# Fitting an antibody to ribosomal protein uL22c

How can one binder satisfy a surface that is charged in some places and greasy in others? That was the problem posed by uL22c, a large ribosomal subunit protein from Pentapetalae plants. The site mixed arginines and acidic residues on helices with leucine, methionine and a proline-containing loop.

The target sequence, possibly a single domain: MLKKKKKNKKKEVYALGQYISMSAHKVRRVIDQIRGRSYEETLMILELMPYRACYPIFKLVYSAAANASYNRDSNKTNLIISKAEVNEGTTVKKLKPRARGRSYPIKRPTCHINIVVKDISLDK

The starting antibody Fv: VH: QVQLQQSGPELEKPGASVKISCKASGYTSTRYNVNWVKQSHGKSLEWIGLISINSGYASYNQKFRGKATLTVDKSSSTAYMDLLSLTSEDSAVYFCARYDSMDTDKEYWGSGTPVTVSS VL: DIELTQSPAIMSASPGEKVTMTCSASSSLYGIHWYQQKSGTSPKRWIYDTSNLDSGVPGRFSGSGSGNSYSLTISSVEAEDDATYYCQQEDTLPFTFGSGTKVEIK

In silico complex, binder last:
Amino acid sequence: MLKKKKKNKKKEVYALGQYISMSAHKVRRVIDQIRGRSYEETLMILELMPYRACYPIFKLVYSAAANASYNRDSNKTNLIISKAEVNEGTTVKKLKPRARGRSYPIKRPTCHINIVVKDISLDK
Amino acid sequence: QVQLQQSGPELEKPGASVKISCKASGYTSTRYNVNWVKQSHGKSLEWIGLISINSGYASYNQKFRGKATLTVDKSSSTAYMDLLSLTSEDSAVYFCARYDSMDTDKEYWGSGTPVTVSS
Amino acid sequence: DIELTQSPAIMSASPGEKVTMTCSASSSLYGIHWYQQKSGTSPKRWIYDTSNLDSGVPGRFSGSGSGNSYSLTISSVEAEDDATYYCQQEDTLPFTFGSGTKVEIK
């Protein structure tokens, strides 16, 4: 068992958001802007851009960085967004009450968001 | 309901600085952002930058780095823009516009602050 | 920076005519906003996120498009539509505006 096989997993910390009640399109709009950026720049962008999708992404980025800092003793100033991916999730069906006592389904898109942060100080 | 009140017209000499204010009245959220926009006479709109009232983080159009400085006073819900080293090319109407980062369906504009730089 | 090119720069129309103006982006966008500005006033957001009419905007206005090409259409112009219309992108910092289309109603 070589310690080298686990080196990449220790450098990267991820946060996964599943079944987020938002279309992948709306999330991808924001995700495309943060991929490859520093942690600090990413938080600034997520606070400033005028999209509801920024909130769940901000929470995931913040969580990934907090985990890197707390569990890996990483300095947040050395973190970059090494991966930012969004995939379509299942459509959540809801029954909306209607006239005549009937309900009919409405469909709500969901998505899954994967954020990976990497400590660039460990590349050496 | 929400109104943005900008400071009044400015007449300045070349090389001077000016500070323009933009104050929100009425309902305000804890997380809103202020855009600053320049409109020269007879020309299109130029985005100067934006600043978060909550955090004070700002992003600038590179064209305005070194010309404009954005600041906020969170306690008074007032955003400020300083224009430095004025030239005649800075003569314009300057607008502020506000949106809630959590409810982007609403956007409010100030009436504009004319700035005139004498030759 | 993403450049937005509006066409035409100026157009004339008579009341009741259908008019269409375009906004072309130098890079593919997820959407754009449209602003209306009347002389001596501040801009007002008119259509947001490509096709959503802002509060109080008459139903004769519509927006469409995707990627690099967007349009604003007035199905039957009225005298109050005399204004300059600007497109804007907010997908990428720095935010940018188009050069505008001035609509003159005869």

Every structure and every effect on binding described here came from computation rather than measurement. H: and L: mark the antibody's heavy and light chains, each numbered sequentially, and residues without a prefix belong to the target. Each variant was built on the baseline, the best design up to that point, and compared with it.

## 1. H:Y57H/L:Y30E

We began with two tyrosines. H:Y57, in CDR-H2, rested against M44, while L:Y30, in CDR-L1, lay across H25, R28 and R29 and hydrogen-bonded to D32. Predicted affinity decreased sharply, and the starting design remained the baseline.

No reliable binding arrangement emerged. Glutamate might seem a natural partner for arginines, but it lacks a ring and could have repelled D32. With histidine introduced alongside it, neither swap could be singled out.

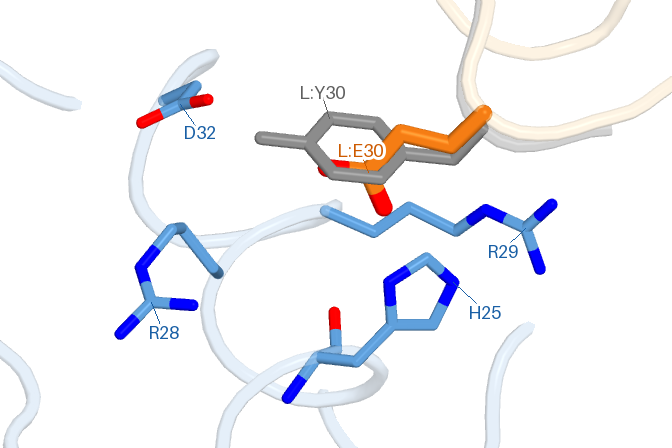
L:Y30E overlaid on the earlier pose beside H25, R28, R29 and D32, with the old side chain gray, the new one orange and target residues blue. The close-ups each come from a single predicted structure, whose polar contacts are dashed; a bond that most other predictions lack is treated as absent in the text.

## 2. H:A58S

This swap added a hydroxyl to a CDR-H2 alanine that only grazed L48. The calculation strongly disfavored it.

The variant could not be placed with confidence, and so faint an original contact offered little explanation. Perhaps the alanine mattered to the loop's own structure.

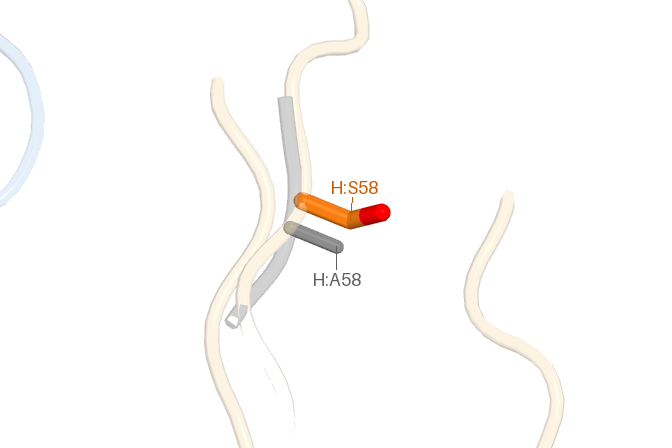
H:A58S overlaid on the earlier pose, with no target residue near enough to draw.

## 3. H:Y99T

In CDR-H3, H:Y99 hydrogen-bonded to the backbone of L48 and leaned on P50. Replacing it with threonine was predicted to be helpful, and this became the baseline.

Yet threonine merely brushed P50, and H:T104 and L:E90 also lost their packing against that proline. The contacts did not explain the gain, although a smaller side chain may have relieved crowding.

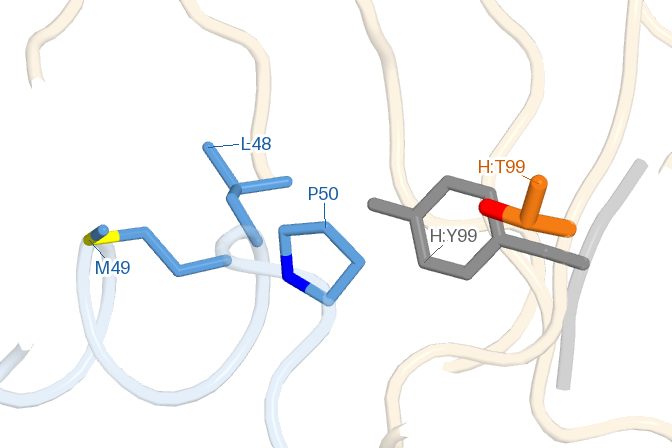
H:Y99T with target residues L48, M49 and P50.

## 4. H:S55Q

H:S55, in CDR-H2, sat against E47, and glutamine offered a longer polar side chain there. This variant was expected to be a much weaker binder and was dropped.

Its position on the target was uncertain. A plausible reading was that serine fitted close to the glutamate, where glutamine needed too much room.

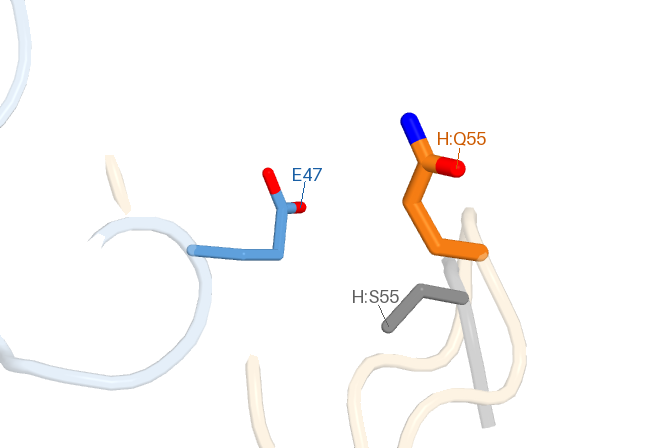
H:S55Q with target residue E47.

## 5. H:D105G/H:K106P

Here two charged CDR-H3 residues, neither in steady contact with the target, became glycine and proline. Predicted affinity increased, and both swaps were carried forward.

The new residues made no lasting contact either, but their neighbors did. H:M102 gained packing against P50 and Y51, and the backbone of H:D103 hydrogen-bonded to that of P50. Glycine permits unusual backbone angles while proline restricts them, so the pair may have reshaped the loop to fit. Their separate contributions remained unknown.

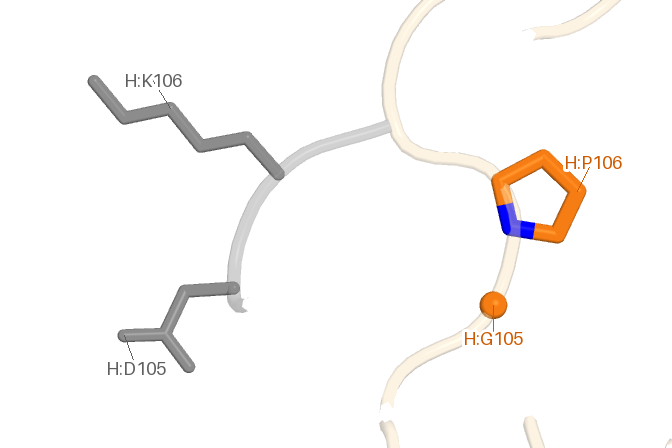
H:D105G/H:K106P with the old binder overlaid on the new pose and no target residue near enough to draw.

## 6. H:L50F/H:Y57G

Back in CDR-H2, one side chain grew and another vanished. H:L50 had nestled against L48, and H:Y57 had covered M44 and E47. The pair ranked far lower, leaving the baseline unchanged.

There was no trustworthy pose to inspect. Phenylalanine could have crowded L48, glycine could have left M44 uncovered, or both.

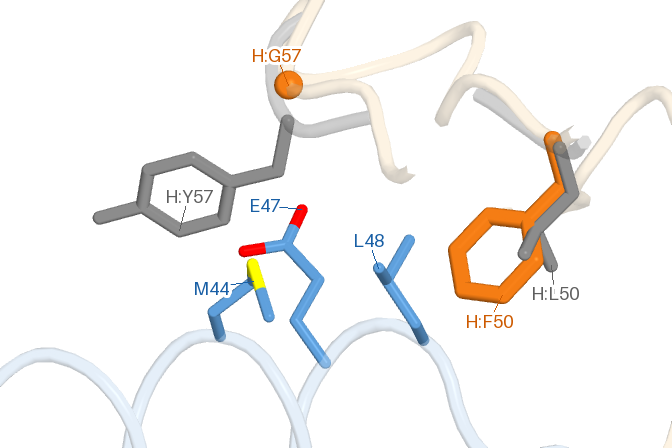
H:L50F/H:Y57G overlaid on the earlier pose beside M44, E47 and L48.

## 7. H:M102D

By now H:M102, in CDR-H3, packed against P50, Y51 and R52. Would a negative charge suit a position beside that arginine? The swap was predicted to be very harmful and was set aside.

No convincing complex was found. Aspartate is short and costly to strip of water, so it probably could not replace methionine's flexible, nonpolar surface.

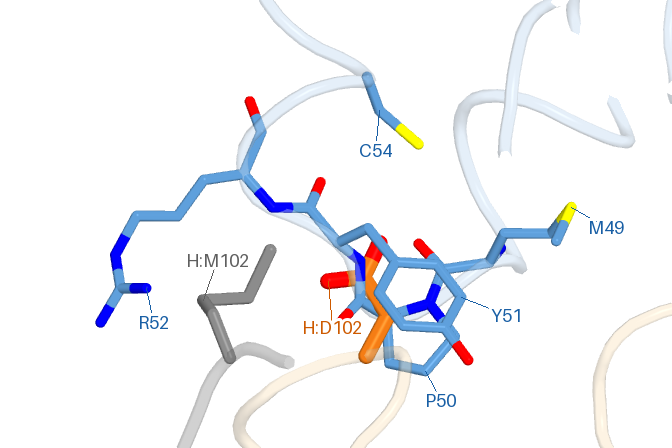
H:M102D overlaid on the earlier pose beside M49, P50, Y51, R52 and C54.

## 8. L:D91Y

In CDR-L3, L:D91 formed a salt bridge with R29, and its backbone hydrogen-bonded to Q33. With tyrosine there, the design ranked lower and was not kept.

The ring packed against R29 and D32, the residue hydrogen-bonded to D32, and the backbone bond survived. L:L93 and L:F95 also reached M49. However, the salt bridge disappeared, as did the packing of L:Y30 on D32 and L:T92 on Q33. The new contacts apparently did not repay those losses.

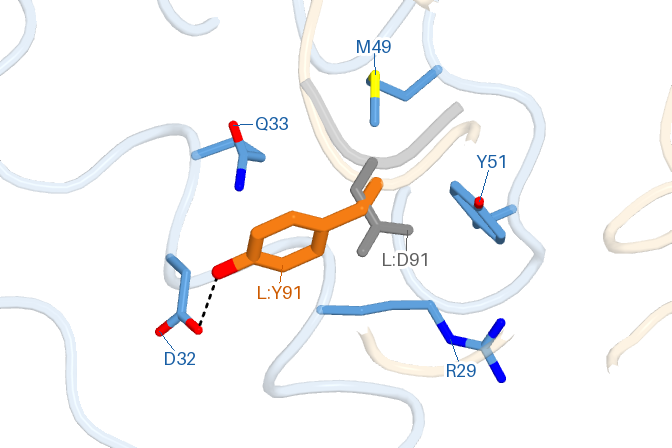
L:D91Y with target residues R29, D32, Q33, M49 and Y51.

## 9. H:A58Y/H:T104F

These swaps put aromatic rings at two lightly engaged positions. H:A58 skimmed M44 and L48, and H:T104 skimmed P50. Predicted affinity decreased steeply, so the baseline stood.

The tyrosine only grazed L48, and the phenylalanine found no steady partner. The antibody shifted, losing the packing of H:M102 on P50 and Y51 and the backbone bond from H:D103 to P50. Either ring might have displaced it.

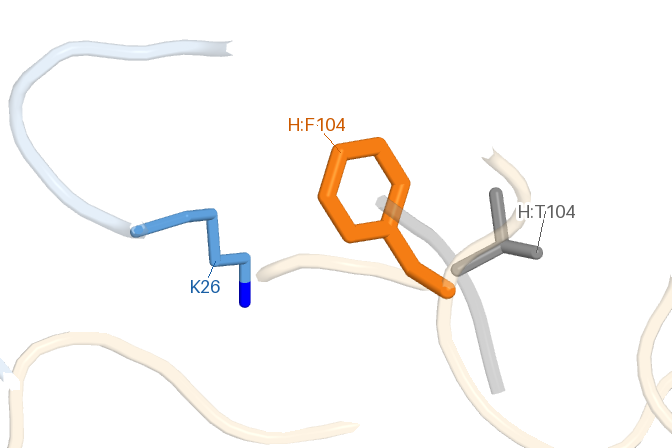
H:T104F near K26, with the old binder overlaid on the new pose.

## 10. H:L50R

We returned to the leucine resting on L48, this time with arginine. The result was expected to be a far weaker binder and was discarded.

The calculation settled on no dependable pose. A long, charged side chain was probably ill suited to this nonpolar contact.

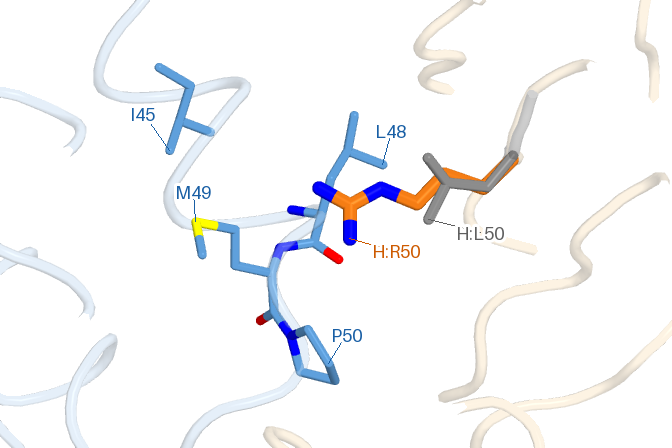
H:L50R overlaid on the earlier pose beside I45, L48, M49 and P50.

## 11. H:L50A

Alanine kept the same position nonpolar while trimming the side chain that met L48. This swap was heavily disfavored by the calculation, and leucine stayed.

Alanine hardly reached L48. Taken with the arginine variant, this suggested that the position needed both hydrophobic character and enough length.

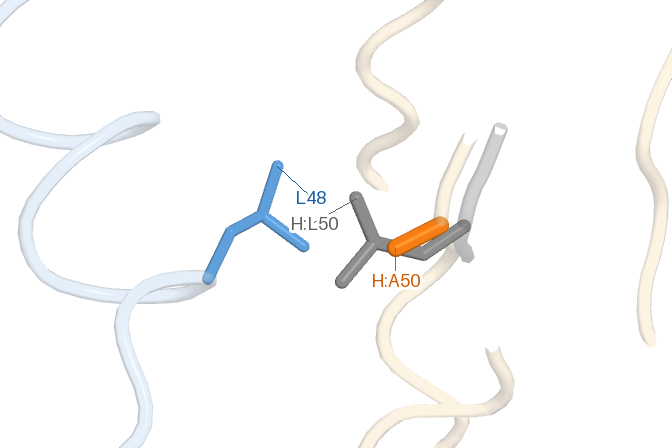
H:L50A with target residue L48.

## 12. H:D103G/L:T92I

H:D103, in CDR-H3, made a salt bridge with R52, hydrogen-bonded to the backbones of P50 and R52, and packed against Y51 and R52. L:T92, in CDR-L3, touched and hydrogen-bonded to Q33. Swapping both was predicted to be severely harmful, and neither change was retained.

Glycine just brushed Y51, and isoleucine had no steady contact. In the shifted pose, H:R31 paired with E47, H:L50 met M44 and H:Y57 bonded to S38. Meanwhile, H:N33 lost its bond to the L48 backbone, H:L50 left L48, and H:S52 lost its bond to E47. Removing polar anchors probably let the antibody slide, though the blame could not be divided.

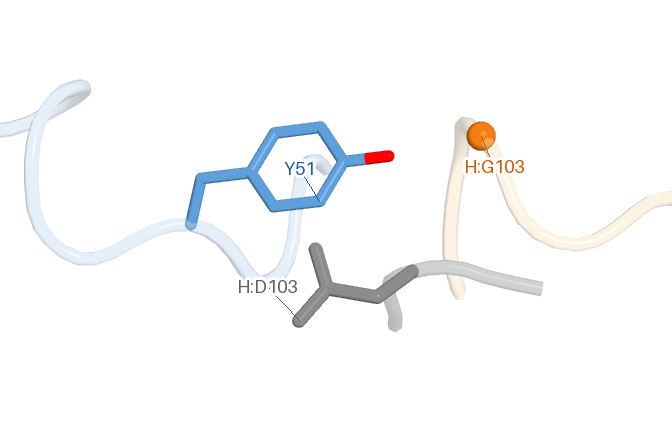
H:D103G near Y51, with the old binder overlaid on the new pose.

## 13. L:E90M

L:E90, in CDR-L3, hydrogen-bonded to Y51 through its backbone, while its carboxylate had no steady target partner. The methionine variant was expected to be a stronger binder and became the baseline.

It kept the backbone bond and added packing against P50. A nonpolar side chain of similar length likely suited the proline ring better than an unpaired charge.

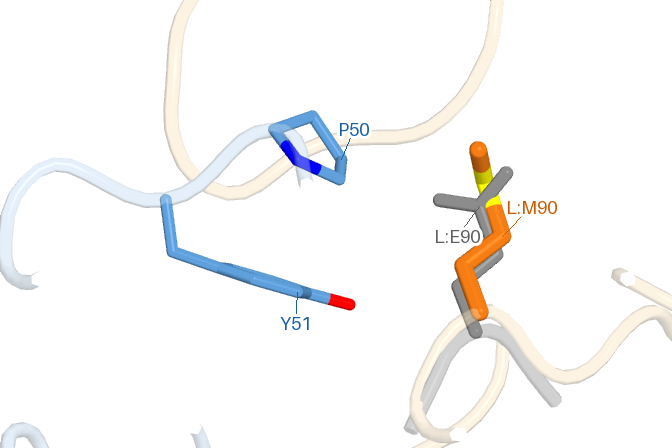
L:E90M with target residues P50 and Y51.

## 14. L:Y30W

Tryptophan offered a larger ring where L:Y30 spanned H25, R28 and R29 and hydrogen-bonded to D32. It ranked much lower, and tyrosine was retained.

The packing partners stayed the same, but the bond to D32 was gone. That pointed to a role for tyrosine's hydroxyl, although the extra bulk may also have mattered.

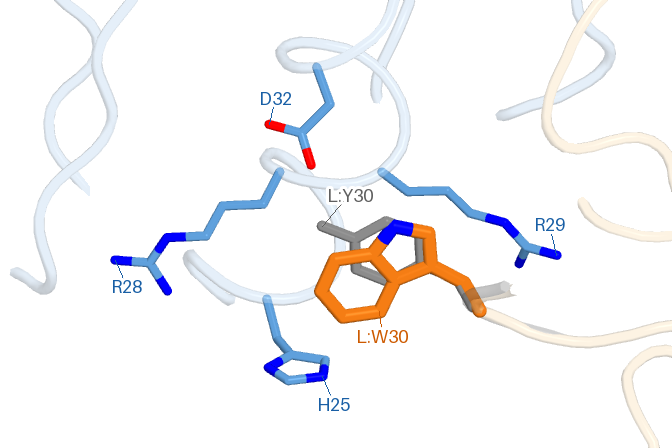
L:Y30W with target residues H25, R28, R29 and D32.

## What this target wanted

The best design was variant 13, carrying H:Y99T/H:D105G/H:K106P/L:E90M. Its predicted affinity was far above that of the start, with moderate confidence in the modelled interface.

Its sequence: VH: QVQLQQSGPELEKPGASVKISCKASGYTSTRYNVNWVKQSHGKSLEWIGLISINSGYASYNQKFRGKATLTVDKSSSTAYMDLLSLTSEDSAVYFCARTDSMDTGPEYWGSGTPVTVSS VL: DIELTQSPAIMSASPGEKVTMTCSASSSLYGIHWYQQKSGTSPKRWIYDTSNLDSGVPGRFSGSGSGNSYSLTISSVEAEDDATYYCQQMDTLPFTFGSGTKVEIK

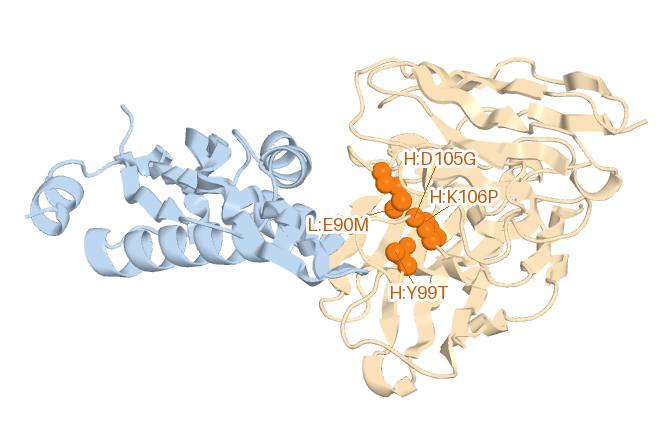
The final complex, with the target pale blue, the binder pale orange and the side chains changed from the start as orange spheres.

The predictions favored flexible, nonpolar side chains around P50, supplied by H:M102 and L:M90, and leucine at H:50 against L48. They favored tyrosine at L:30, packing along the basic helix while bonding to D32, aspartate at L:91 opposite R29, and a small serine at H:55 beside E47.

Other contacts in the favored design were never tested alone. These included H:D103 with R52, L:D49 with R29, L:T92 with Q33, H:Y57 with M44, H:N33 with the L48 backbone, and H:R31 and H:S52 with E47. Within CDR-H3, the calculation preferred threonine to tyrosine at H:99, along with the glycine–proline pair at H:105 and H:106.

The changes to avoid, by these predictions, were putting charge into the nonpolar contacts, shortening H:L50, disturbing H:A58, and trading a well-placed salt bridge or hydrogen bond for a bigger side chain.